Client: My target is isochorismatase, with this sequence: MSQGKLIYDIADFYAEIAAILRITTEELAEFESPQEAGVDSVRLLTLSEKWRKRGIDVSFMELAERPGFTAWWELLSARMPVTECEHP
My starting binder is this nanobody: QVQLQESGGGLVQPGGSLRLSCAASGSTFSIDSMGWYRQVPGKERELVATINIGGITFFADSARGRFTISRGNAKNTVYLQMNNLKPEDTAVYYCWSLEIGGYWTVTWGQGTQVTVSS

Modelled complex:
């Protein structure tokens, strides 16, 4: 069983993006898009790797081609695995 | 409009080397990143390597340790040095670029075939 939440939700999504940008989630909410917030190629790659490690198979290019937080969340939601934590 | 010119593909024996080049022209914004994807027929495109304007690189696990990526002096040309090539590296290699301005703009090259076979 993981140390974190049983389900990765939209709050986790925004928190992860804010952490990569080294800002608060309140500050992140002031921006309309990841581009506006300052996400660049390094941050895109880092985020895609973190999400892939969670089993959310999204690529750098898929994120780069989608200009918005909503589109990113929709992509991630469609790729989420079943609950990671199962009783043996 | 960014246009990408790829070169350097070809046929090589296992264990050999190839150097791919890609030159971008027509950019109206600074090109943040350039790199390569590859596609084996019947499979989805796979990231191979990227390099940003600051020189930070990323490699897929399959390429790490065997490939290197660099940018030319004007940062609009990218090179992929591929060493110790394996039959599994056979694919069409696509150069790509990412401009960051008012939008993220991704541009793809036409692709260059790399074939690793005896």
């Amino acid at each position: 069983m993981s140390q974190g939440k049983l389900i990765y939700d939209i709050a986790d999504f925004y928190a992860e993006i804010a952490a990569i940008l080294r800002i608060t989630t309140e500050e992140l909410a002031e921006f309309e898009s990841p581009q506006e917030a300052g996400v660049d190629s390094v941050r895109l790659l880092t985020l895609s790797e973190k999400w892939r490690k969670r089993g959310i198979d999204v690529s750098f290019m898929e994120l780069a081609e989608r200009p918005g937080f909503t589109a990113w969340w929709e992509l991630l939601s469609a790729r989420m695995p079943v609950t990671e934590c199962e009783h043996p | 409009q960014v246009q990408l010119q790829e070169s350097g593909g070809g046929l090589v024996q296992p264990g050999g080397s190839l150097r791919l080049s890609c030159a971008a022209s027509g950019s109206t914004f600074s090109i943040d990143s350039m790199g390569w994807y590859r596609q084996v027929p019947g499979k989805e495109r796979e990231l191979v390597a990227t390099i940003n304007i600051g020189g930070i690189t990323f490699f897929a696990d399959s390429a790490r340790g065997r490939f290197t990526i660099s940018r030319g002096n004007a940062k609009n040309t990218v090179y992929l040095q591929m060493n110790n090539l394996k039959p599994e590296d056979t694919a069409v290699y696509y150069c790509w670029s990412l401009e960051i301005g008012g939008y993220w703009t991704v541009t793809w090259g036409q692709g260059t075939q790399v074939t690793v076979s005896s």
How does it sit on the target?

Consultant: The predictions find no reliable placement for it. All structures and binding effects here are computed from modelled interfaces, not measured. Residues are numbered sequentially along each chain, without an antibody numbering scheme. Each variant is compared with the working design, the best so far, which begins as your starting sequence.

Client: What happens with D32K, N52E and W104L together in the binder?

Consultant: The combination is predicted to be deleterious. It reverses a charge in CDR1, adds an acid in CDR2 and removes a large aromatic from CDR3. Neither version docks convincingly, and no single mutation can be blamed.

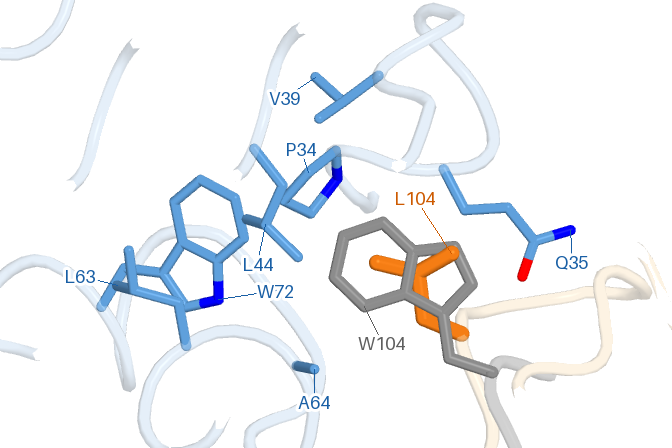
W104L near target P34, Q35, V39, L44, A64 and W72, with the old side chain in gray, the new one in orange and target residues in blue. In every panel, a dashed line is a polar contact in that particular model; the text counts only contacts that most of the models share.

Client: And S33H, I100Y and V106L?

Consultant: This set is predicted to be deleterious too. It enlarges side chains in CDR1 and CDR3, but the binder still has no settled position, so I cannot point to a particular clash.

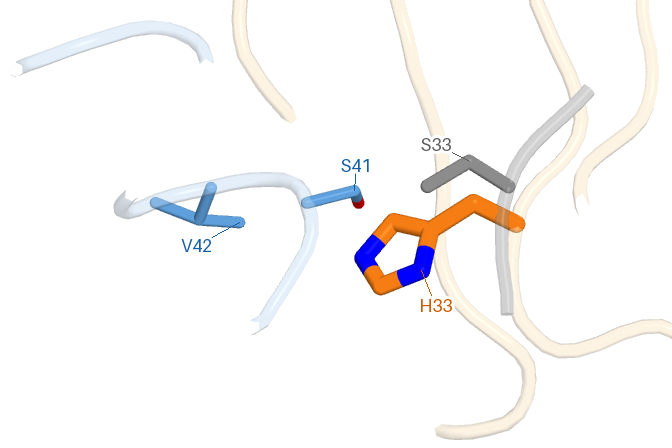
S33H beside target S41 and V42.

Client: What about D32Y alone?

Consultant: D32Y is predicted to be deleterious. A short acid in CDR1 becomes a bulky aromatic, though there are no trustworthy contacts to explain the decline.

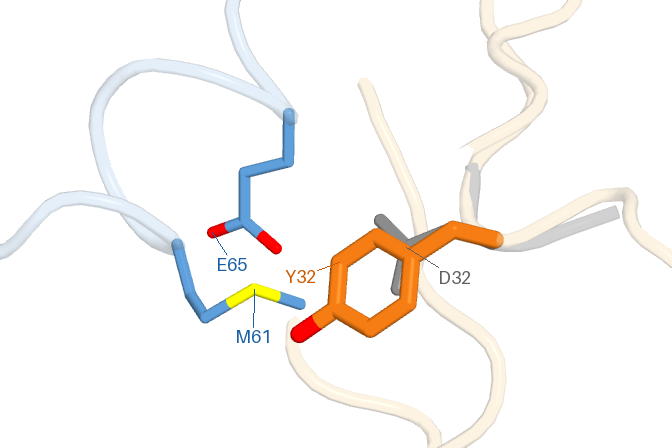
D32Y with target M61 and E65, the old binder laid onto the new pose.

Client: How does S33Q fare?

Consultant: The prediction is deleterious. Glutamine keeps this CDR1 position polar while reaching further than serine. Size may matter here, but the placement is too uncertain to tell.

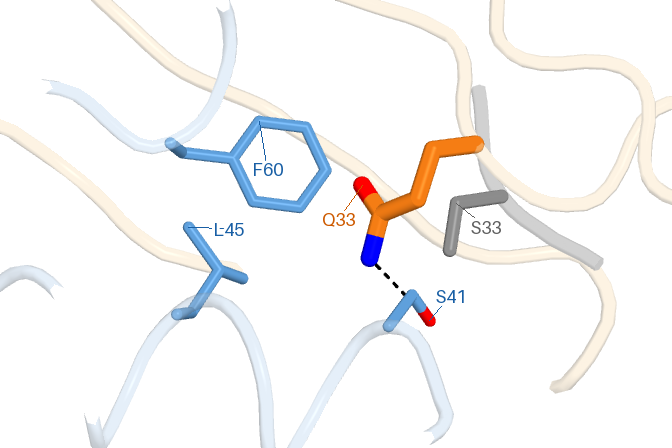
S33Q with target S41, L45 and F60.

Client: What does G102P do in CDR3?

Consultant: It is predicted to be neutral. Proline restricts the backbone where glycine leaves it flexible, yet the binding mode remains unresolved. We keep G102.

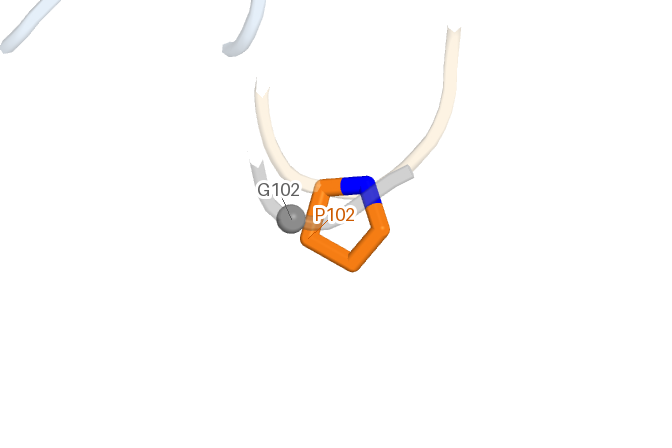
G102P, with no target residue close enough to be drawn.

Client: How about D32T?

Consultant: That mutation is predicted to be deleterious. Threonine is small and polar, so added bulk seems unlikely to explain every decline at position 32. Losing the carboxylate could matter, although I have no dependable contacts to support that.

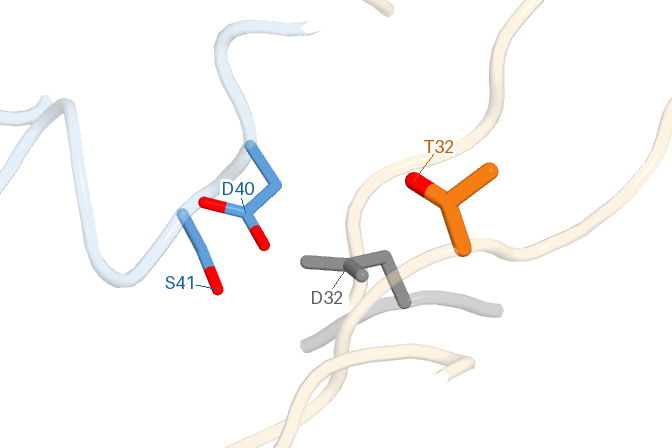
D32T near target D40 and S41.

Client: And F58T in CDR2?

Consultant: F58T is predicted to be neutral and is not kept. With the binder poorly placed before and after, this says little about what the ring could do in a formed interface.

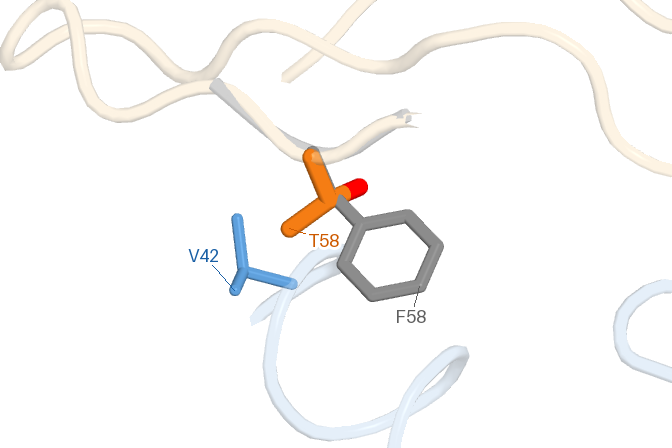
F58T with target V42, the old binder laid onto the new pose.

Client: What about N52T?

Consultant: N52T is predicted to be beneficial, and this variant becomes the working design. The binder now has a credible pose, in which T52 of CDR2 just grazes the target's helical residues S41 and V42. Such light contact hardly explains the gain. Perhaps the compact, branched threonine helps shape the loop or lets its neighbours approach.

In this pose, binder D32 and S33 hydrogen-bond to target S41, and binder F58 rests against target V42 and L45. In CDR3, L98 meets target F60, V106 meets target M61, and W104 lies against a largely hydrophobic patch.

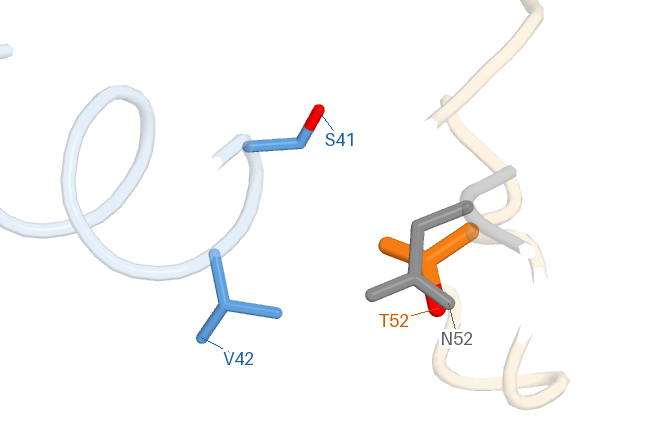
N52T beside target S41 and V42.

Client: From there, what do D32T, F58L, L98E and V106I do?

Consultant: Together they are predicted to be strongly deleterious, and the pose is no longer reliable. Binder D32 hydrogen-bonds to both the side chain and backbone of target S41, which threonine may not reproduce. F58L removes the ring against target V42 and L45, while V106I adds bulk at target M61. L98E puts a charge where leucine meets target F60, and burying a carboxylate against a nonpolar ring is usually costly. These are plausible causes, but the variant cannot separate them.

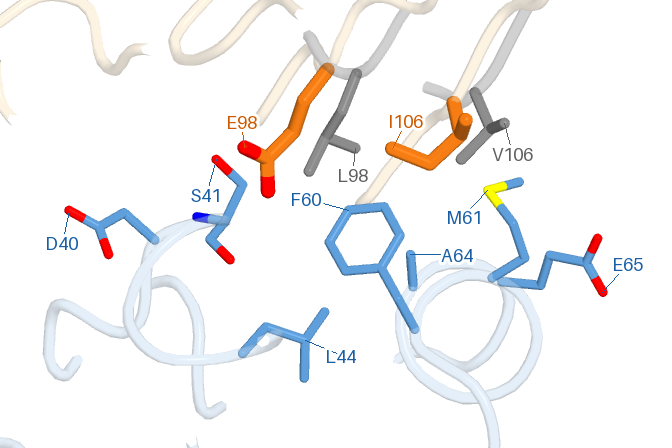
L98E and V106I with target S41, L44, F60, M61, A64 and E65.

Client: What if S33L is the only mutation?

Consultant: S33L is predicted to be strongly deleterious. The binder's serine hydrogen-bonds to target S41, whereas leucine's side chain cannot and needs more room. The model loses its defined docking, which suggests a poor fit for a large nonpolar group here.

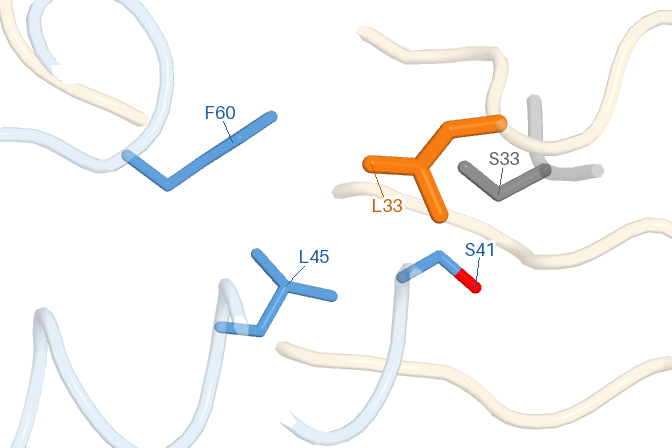
S33L with target S41, L45 and F60.

Client: And S33N?

Consultant: It is predicted to be deleterious, though less severely. Asparagine retains a hydrogen bond to target S41 and also packs against it, as binder I100 now does. The added contacts do not account for the decline. Since every replacement so far is larger than serine, I infer that space at position 33 is limited.

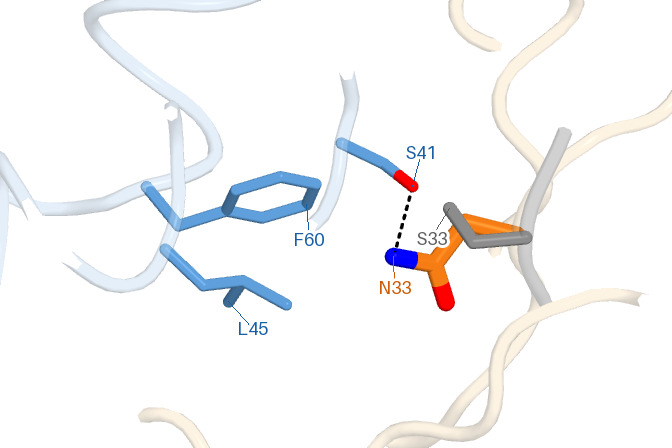
S33N with target S41, L45 and F60.

Client: What about S33R, T52I and L98A together?

Consultant: A strongly deleterious effect is predicted, with no convincing pose left. Arginine brings length and charge to the serine's place beside target S41. Isoleucine removes the hydroxyl of binder T52 and adds bulk near target S41 and V42. Alanine is probably too short to reach target F60 as leucine does. Any of these could contribute.

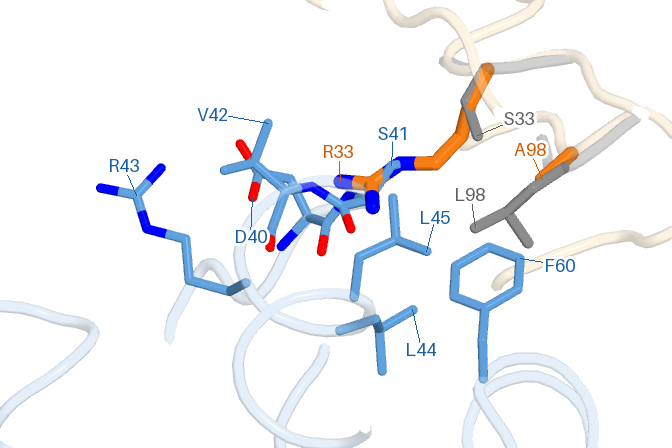
S33R and L98A with target S41, V42, L45 and F60, the variant laid onto the earlier design's pose.

Client: How does W104Y fare?

Consultant: This CDR3 mutation is predicted to be beneficial, so it joins T52 in the working design. Tryptophan lies against target P34, Q35, V39, L44, A64 and W72. Tyrosine preserves most of that packing, but exchanges the packing on V39 for a hydrogen bond to its backbone. V39 sits in a loop, where backbone groups are often free to accept a partner. The likely advantage is a smaller ring that still covers the patch while satisfying a polar group at its edge.

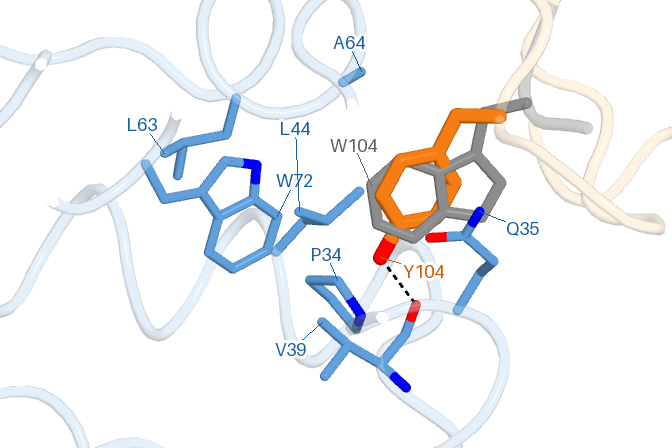
W104Y with target P34, Q35, V39, L44, A64 and W72.

Client: What do D32E, F58H and G101F do?

Consultant: The trio is predicted to be beneficial, and all are carried forward. Binder E32 keeps aspartate's hydrogen bonds to target S41, and its longer side chain adds packing there. Like aspartate, it lies near the negative charge of target D40, apparently a tolerable cost. Binder H58 stays against target L45 as phenylalanine does, while its polar ring adds a hydrogen bond to target E49. F101 in CDR3, like the glycine it replaces, has no persistent target contact.

Elsewhere, framework Y37 gains a hydrogen bond to the backbone of target M61, while the binder loses the S33 bond to S41 and the L98 contact with F60. That serine bond therefore looks dispensable in this setting. No individual mutation can take the credit.

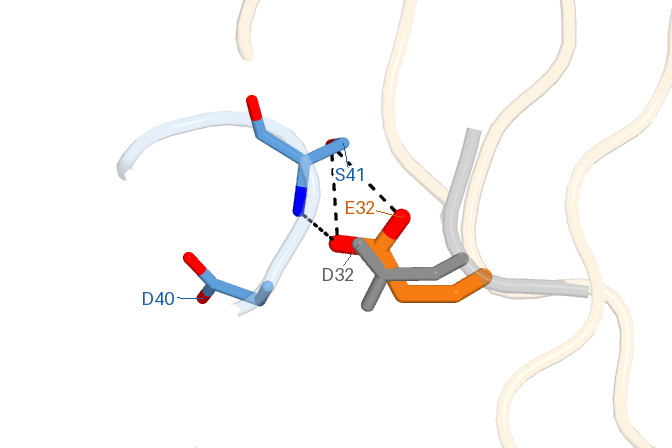
D32E beside target D40 and S41.

Client: And F29D, I53T and G54E?

Consultant: Their combined effect is predicted to be neutral, so the working design stays as it is. These CDR1 and CDR2 positions make no lasting contact with the target before or after, which may be why they tolerate more polar side chains.

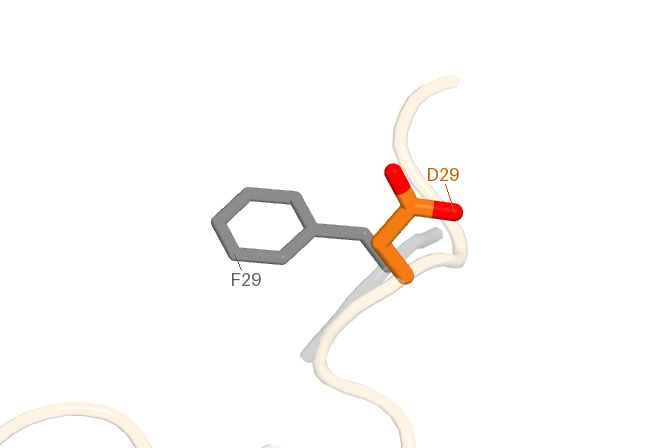
F29D, with no target residue near enough to be drawn.

Client: What about I53T and G54E with G102P and Y104M?

Consultant: This variant is predicted to be beneficial and becomes the working design. Binder positions 53 and 54 again stay out of contact. G102 only brushes target Q35, whereas P102 forms a hydrogen bond to it through the binder's backbone. Proline may hold the loop in a suitable shape, although alone it is neutral in the poorly placed starting design.

Binder M104 gives up tyrosine's bond to the target V39 backbone and its contact with A64. It still packs against target Q35, L44 and W72, and adds V39 and P67, so a flexible hydrophobic chain seems able to fit this patch. Framework W108 also gains contact with target E65, while H58 loses its bond to target E49. The CDR3 mutations are the likelier contributors, but neither is isolated here.

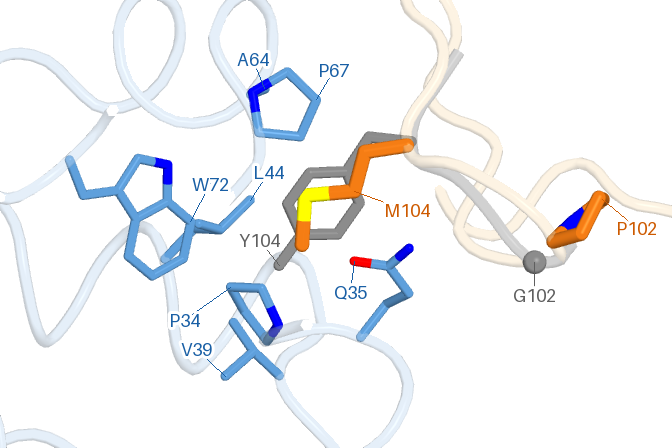
Y104M and G102P with target P34, Q35, V39, L44, A64, P67 and W72.

Client: What does E32Y do?

Consultant: E32Y is predicted to be strongly deleterious, and the binder's placement becomes uncertain. It removes the like-charge pairing with target D40, but also the carboxylate that hydrogen-bonds to target S41. I infer that those bonds outweigh the repulsion and that a bulky ring cannot substitute. This fits the declines in every variant carrying lysine, threonine or tyrosine here.

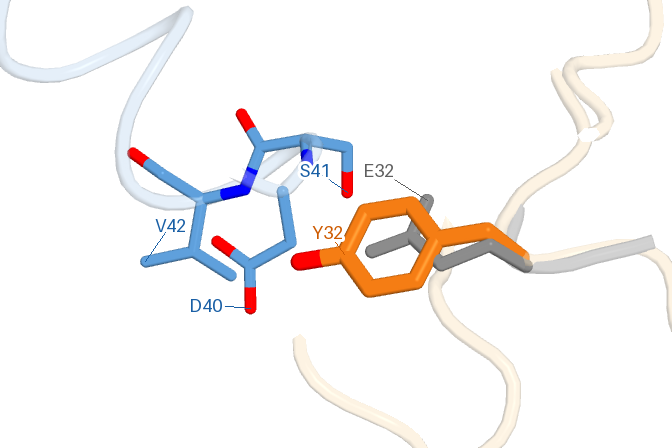
E32Y with target D40, S41 and V42, the variant laid onto the earlier design's pose.

Client: Which design is best overall?

Consultant: The one carrying D32E, N52T, I53T, G54E, F58H, G101F, G102P and W104M relative to the start. It is predicted to bind far better, with a confidently modelled interface.
Its sequence is: QVQLQESGGGLVQPGGSLRLSCAASGSTFSIESMGWYRQVPGKERELVATITTEGITHFADSARGRFTISRGNAKNTVYLQMNNLKPEDTAVYYCWSLEIFPYMTVTWGQGTQVTVSS

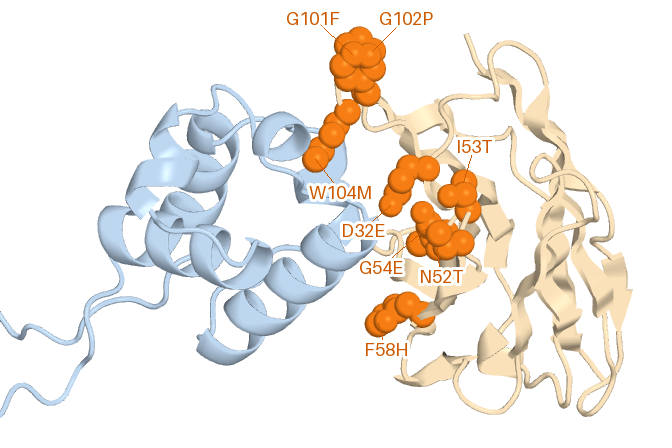
The whole final complex, with the target in pale blue, the binder in pale orange and side chains that differ from the start as orange spheres.

Client: So what does this target want from a binder?

Consultant: The predictions favor broad hydrophobic coverage with well-placed polar anchors. In CDR3, binder W96 and L98 cover target F60, while W96 and V106 meet target M61. Position 104 suits methionine or tyrosine against the patch around target L44 and W72. Binder I100 lies against target Q35 and D40, and the P102 backbone bonds to Q35.

In CDR1, the predictions favor an acid at 32 to hold target S41, and a small serine at 33. In CDR2, they favor threonine at 52, with T50 and the H58 ring against target L45 and I56 against target V42. The framework contributes too: Y37 bonds to the target M61 backbone, while R45 forms a salt bridge and W108 a hydrogen bond with target E65. These framework contacts are modelled but untested by mutation.

The predictions argue against enlarging position 33 or removing the acid at 32 just because target D40 is nearby. More tentatively, since the evidence comes from combined mutations, they disfavor charging or shortening L98 and replacing T52 with a bulkier side chain.